Researcher: A tyrosine, with leucines and acidic residues nearby, marks a largely helical site on our target, a CdiI immunity protein domain-containing protein from Weeksellaceae.

The target sequence is: METSKIDEIKENISNSLNYNNIKNLTGSEYEDFVINFFKELNKYKEQGIKKKDIEAFVNDLYTRELALLDDNDKINEEKFSDLVGEIIGFCPSAFFWEIPLDDYIKKWQNIYFPYYK

The starting 72-residue minibinder is: SNQFAELGARLQDILDRHNRGELVLTEEFVDELTSELKALNREKAGTMTPDESQSVPKAHQILVGIIKAYRQ

Modeller: Every structure and outcome here is predicted rather than measured. The starting binder has no reliable placement on the target. Each step mutates the template, meaning the best binder so far.

Researcher: Is predicted binding worse or better with N41H in binder helix 2 and H60D in helix 3?

Modeller: Worse, so both are dropped. This variant also lacks a reliable pose, so contacts cannot explain why.

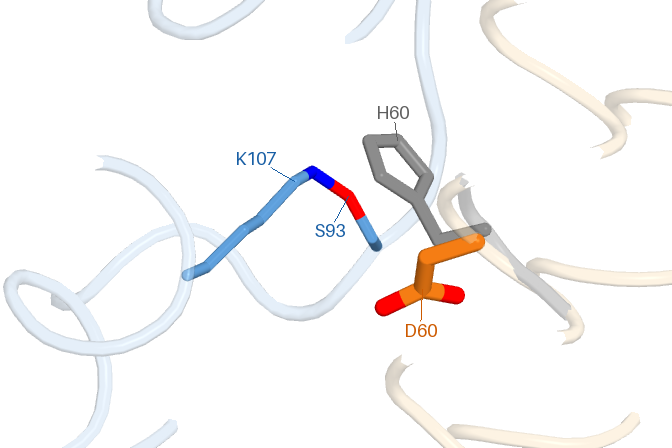
H60D near target Ser93 and Lys107, with the old binder overlaid on the new pose (old side chain gray, new orange, target residues blue). Throughout, dashed lines are the polar contacts of just the one model drawn; a bond that most other predictions lack is treated as absent in the text.

Researcher: Val64, in binder helix 3, has no dependable contacts. Does V64Y weaken or strengthen the modelled association?

Modeller: It weakens it. The placement stays too uncertain to suggest a cause, and the start remains the template.

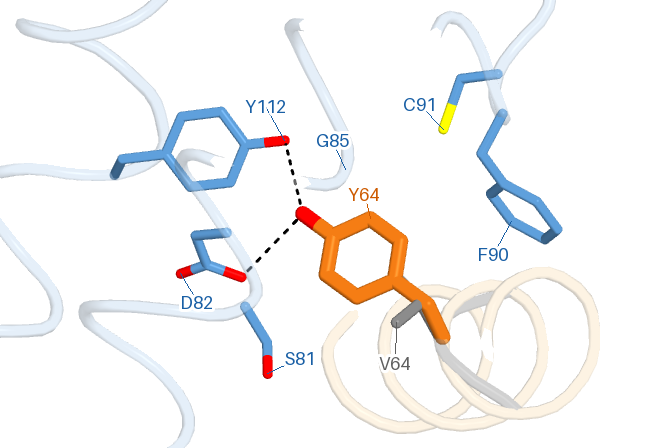
V64Y near target Ser81, Asp82 and Phe90, with the old binder overlaid on the new pose.

Researcher: Do L37F in helix 2 and V56A in helix 3, again without established contacts, reduce the expected hold?

Modeller: No, the predicted hold is firmer, and both enter the template. A pose emerges in which binder Phe37 rests against target Leu66 and binder Ala56 grazes it. Covering that leucine probably helps, though neither mutation can be credited alone.

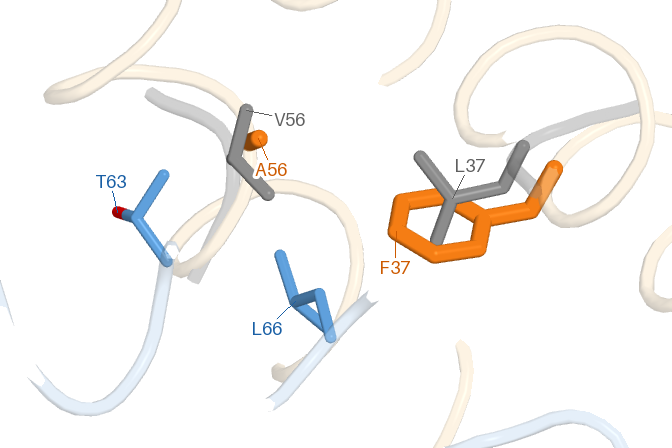
V56A and L37F with target Thr63 and Leu66.

Researcher: Binder Ile67, in helix 3, lies against target Lys74. Tell me plainly whether I67T helps or harms predicted binding.

Modeller: It helps, and is kept. Thr67 touches the same lysine, so the contacts offer no clear explanation. A smaller, polar side chain may suit that charged neighbour.

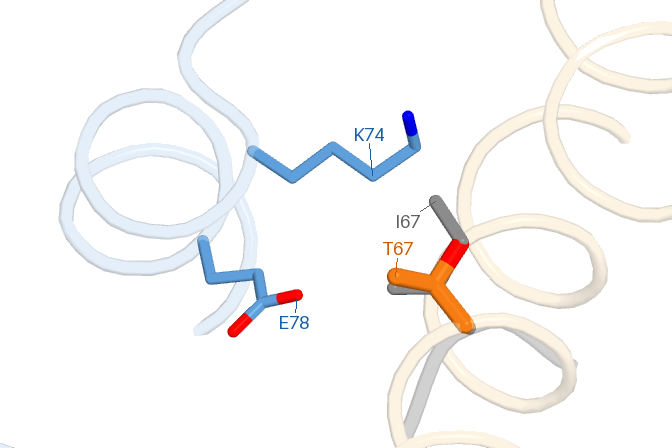
I67T with target Lys74 and Glu78.

Researcher: Met48, in a binder loop, rests on target Thr63. What is the net effect of M48A?

Modeller: A large loss in predicted binding, so Met48 stays. Alanine makes no lasting contact, and binder Ser53 loses its backbone hydrogen bond to target Asn59, although binder Asn41 gains one to the target's Leu66 backbone. Methionine's reach probably anchors this end.

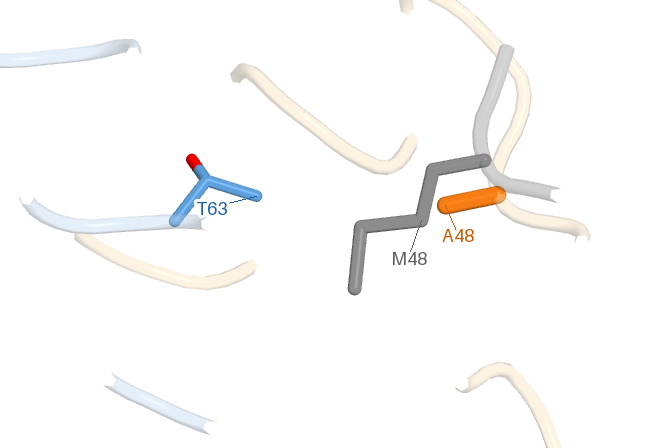
M48A with target Thr63.

Researcher: In binder helix 3, the Ser53 backbone hydrogen-bonds to target Asn59 and Thr63. Binder Arg71 touches target Ile75, salt-bridges to Glu78 and hydrogen-bonds to Tyr115. Weaker or stronger with S53N and R71Y?

Modeller: Much weaker in the prediction, so neither is kept. Asn53 retains the backbone bonds, and binder His60 gains a hydrogen bond to target Glu77, but Tyr71 only brushes target Lys74. Losing arginine's interactions is the likely cost, though this pair cannot prove it.

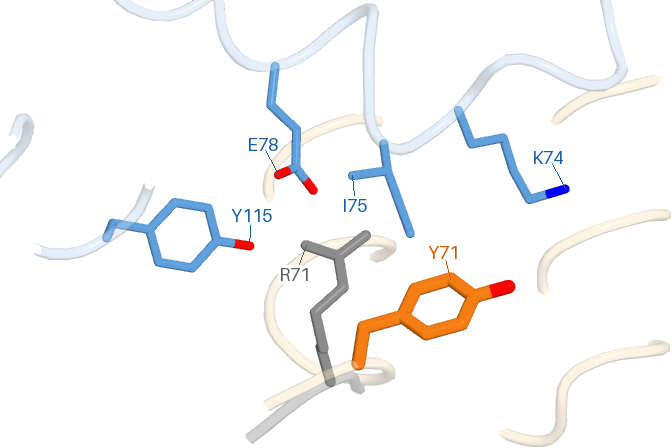
R71Y with target Lys74, Ile75, Glu78 and Tyr115.

Researcher: Binder Phe37 covers target Leu66. Is computed binding worse or better with F37Y?

Modeller: Worse, so Phe37 stays. Tyrosine makes the same contact, leaving the cause unclear. Its hydroxyl may be awkward to accommodate beside a nonpolar surface.

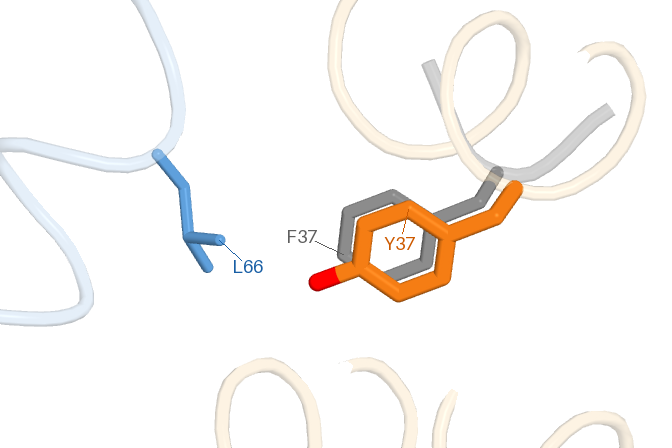
F37Y with target Leu66.

Researcher: Lys38, in binder helix 2, hydrogen-bonds to the target's Leu69 backbone and pairs with its Glu77. Does K38V weaken or strengthen the predicted association?

Modeller: It weakens it, and is dropped. Valine instead meets target Asp71, Asn72 and Ile75. Neighbouring binder residues gain contacts, but others disappear, including binder Asp31's salt bridge to target Lys74. The rearranged packing apparently fails to repay the lost interactions.

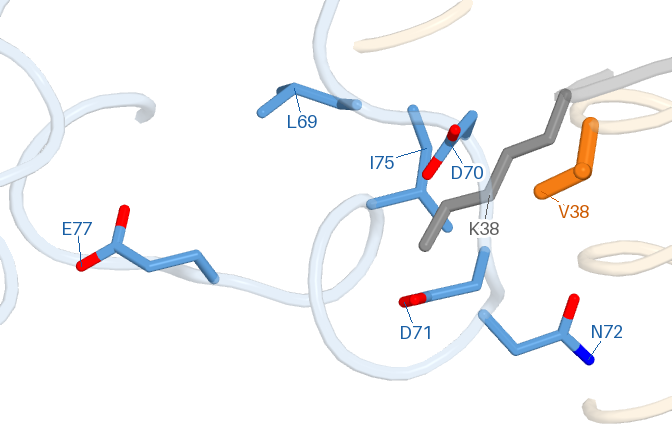
K38V with target Leu69, Asp71, Asn72, Ile75 and Glu77.

Researcher: Binder Asn41 only skims target Leu66 and Ala67. Does N41A loosen the modelled hold?

Modeller: No, it tightens it, and joins the template. Ala41 sits against target Leu66, while binder His60 gains packing and a hydrogen bond with target Glu77. A small nonpolar group plausibly lets the helices settle together.

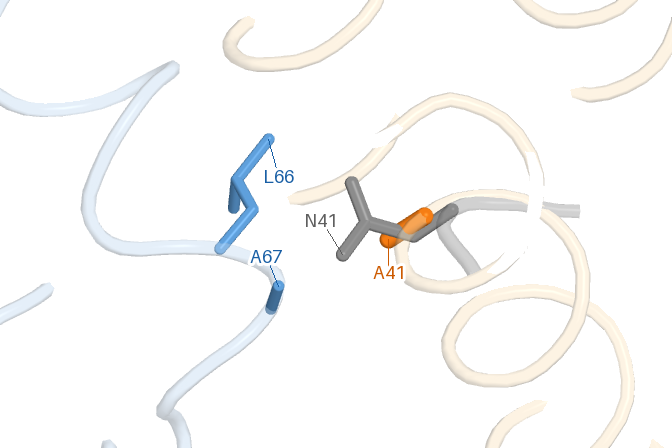
N41A with target Leu66 and Ala67.

Researcher: Gln54, in binder helix 3, hardly reaches target Asn59. Does Q54M help or harm predicted binding?

Modeller: Neither, really, so the template stands. Methionine is just as peripheral, which may explain the tolerance. Binder His60 gains a hydrogen bond to target Ser81 without evident benefit.

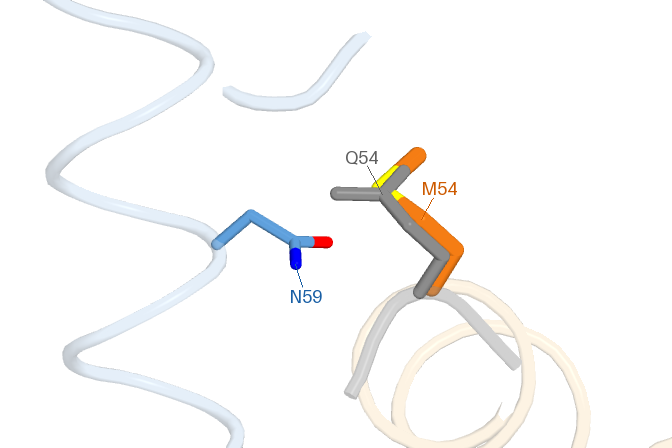
Q54M with target Asn59.

Researcher: Gln61, in binder helix 3, touches target Tyr62, Gly85 and Phe90, hydrogen-bonding to that tyrosine and the Ser81 backbone. Binder Thr67 meets target Lys74. What is the net effect of Q61H with T67V?

Modeller: A predicted loss, and both are dropped. His61 bonds to target Ser81 and touches Phe90 but loses Tyr62, while Val67 still meets the lysine. Packing also shifts elsewhere, with binder Ile62 leaving target Phe90. Either the lost tyrosine bond or the missing threonine hydroxyl could be responsible.

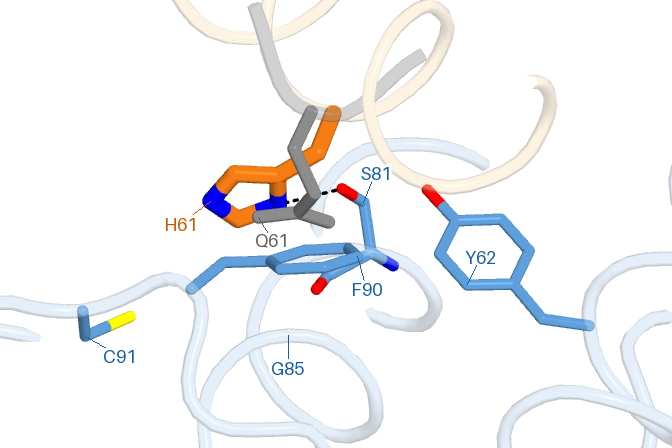
Q61H with target Tyr62, Ser81, Gly85 and Phe90.

Researcher: Lys58, in binder helix 3, grazes target Phe90. Weaker or stronger with K58A?

Modeller: Neither, as modelled, so Lys58 stays. Alanine also grazes the ring, and binder His60 gains a hydrogen bond to target Ser81. The lysine seems to contribute little.

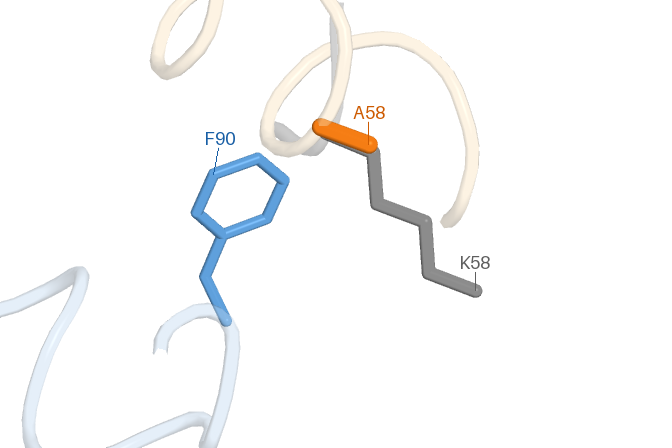
K58A with target Phe90.

Researcher: In binder helix 2, Thr34 touches target Lys74, and binder Lys38 now pairs with target Asp71 and Glu77. Is predicted binding worse or better with T34D and K38F?

Modeller: Better, and both are carried forward. Asp34 salt-bridges to target Lys74, despite lying near the negative Asp70 and Glu77. Binder Phe38 spreads across target Leu69, Asp70 and Glu77, and binder Arg42 pairs with that aspartate. Ring packing and new salt bridges probably outweigh the repulsion and lost contacts, including binder Asp31's bridge to target Lys74. The mutations' separate shares are unknown.

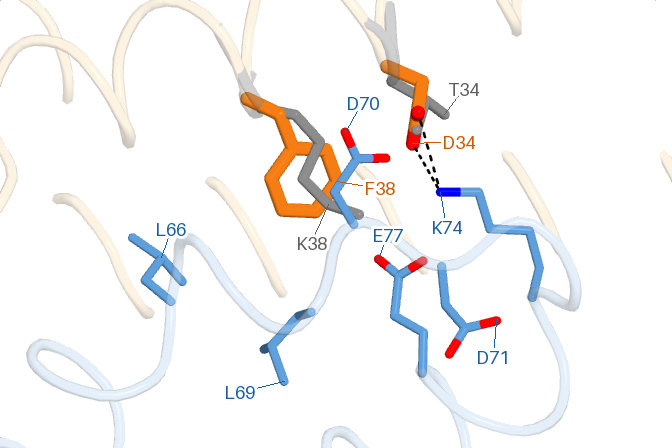
K38F and T34D with target Leu69, Asp70, Asp71, Lys74 and Glu77.

Researcher: Binder Lys58 now leans on target Phe90. Does K58L weaken or strengthen the computed association?

Modeller: It does neither, and the template is unchanged. Leucine scarcely reaches the ring, again suggesting that this contact matters little.

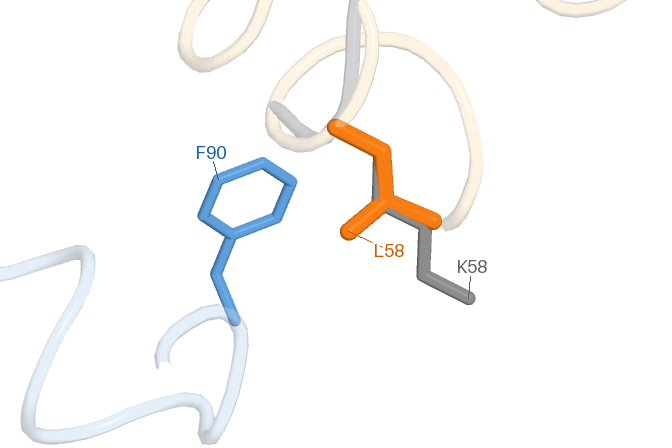
K58L with target Phe90.

Researcher: Binder Phe38 covers target Leu69, Asp70 and Glu77, while binder Gln61 bonds to target Tyr62 and Ser81. Do F38N and Q61L reduce the expected hold?

Modeller: Yes, greatly, so neither is kept. Asn38 hydrogen-bonds to target Asp71, and binder Ala41 leaves target Leu66. Binder Leu61 fits against target Tyr62, Ser81, Gly85 and Phe90 without hydrogen bonds. Losing the ring and losing glutamine's polar bonds may both contribute.

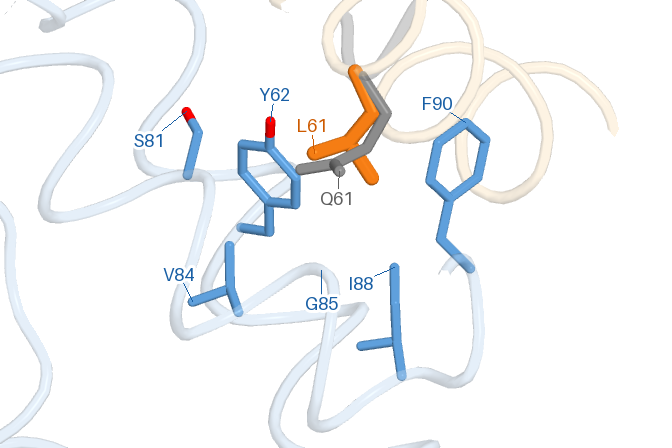
Q61L with target Tyr62, Ser81, Gly85 and Phe90.

Researcher: Binder Ala56 just brushes target Leu66. Does A56Y help or harm predicted binding?

Modeller: It harms it severely, so Ala56 stays. The new ring contacts target Tyr62, Thr63 and Leu66, but binder Met48 loses that threonine and binder His60 that leucine. The bulk seems to displace more useful packing.

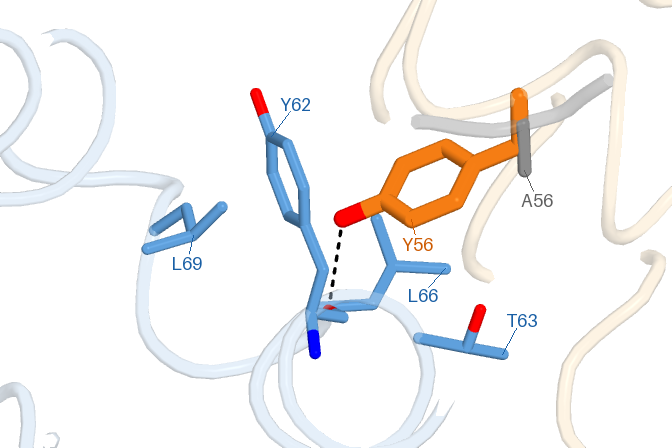
A56Y with target Tyr62, Thr63, Leu66 and Leu69.

Researcher: With binder Phe38 lying across target Leu69, Asp70 and Glu77, what is the net effect of F38S?

Modeller: A loss in computed binding, so Phe38 stays. Serine hydrogen-bonds to target Asp71, and binder Asp31 and Arg71 regain target Lys74 and Ile75, respectively. This single mutation suggests that the ring's packing is worth more than those replacements.

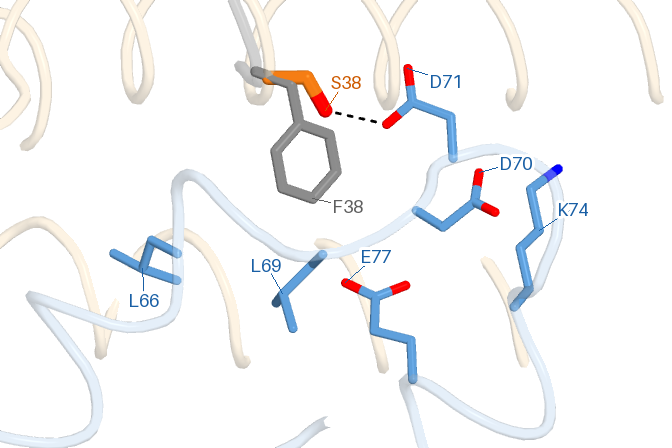
F38S with target Leu69, Asp70, Asp71 and Glu77.

Researcher: Binder Phe37 still rests against target Leu66. Weaker or stronger with F37V?

Modeller: Weaker in the prediction, so it is dropped. Valine keeps no consistent target contact and is probably too short to reach the leucine.

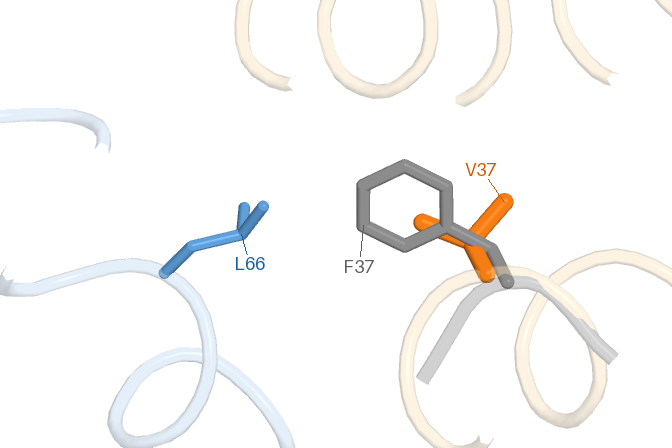
F37V with target Leu66.

Researcher: Which design is best overall?

Modeller: The template carrying T34D, L37F, K38F, N41A, V56A and I67T. Its predicted binding is far better than the start's, and its interface is modelled with confidence.

Its sequence is: SNQFAELGARLQDILDRHNRGELVLTEEFVDELDSEFFALAREKAGTMTPDESQSAPKAHQILVGITKAYRQ

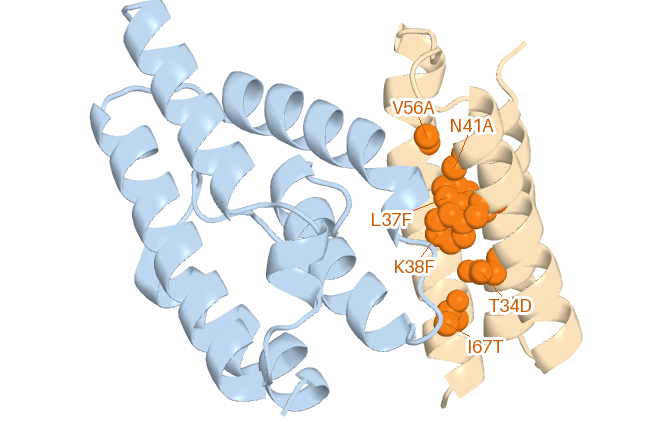
The whole final complex, with the target pale blue, the binder pale orange and side chains that differ from the start as orange spheres.

Researcher: What does this target want from a binder?

Modeller: The predictions favor nonpolar cover around target Leu66 and Leu69, with phenylalanines at binder positions 37 and 38 and small alanines at 41 and 56. They also favor the long binder Met48 reaching target Thr63.

Elsewhere they favor polar partners. Binder His60 and Gln61 hydrogen-bond to target Tyr62 and Ser81, and binder Thr67 sits beside target Lys74. Binder Asp34, Arg42, Lys68 and Arg71 pair with target Lys74, Asp70, Asp82 and Glu78, respectively. Of these, only Thr67 has support from a single mutation.

Binder positions 54 and 58 tolerate the substitutions tried. The predictions argue against tyrosine or valine at 37, small side chains at 38, alanine at 48 and a bulky ring at 56, and, less certainly, against giving up the polar bonds of Gln61 and Arg71.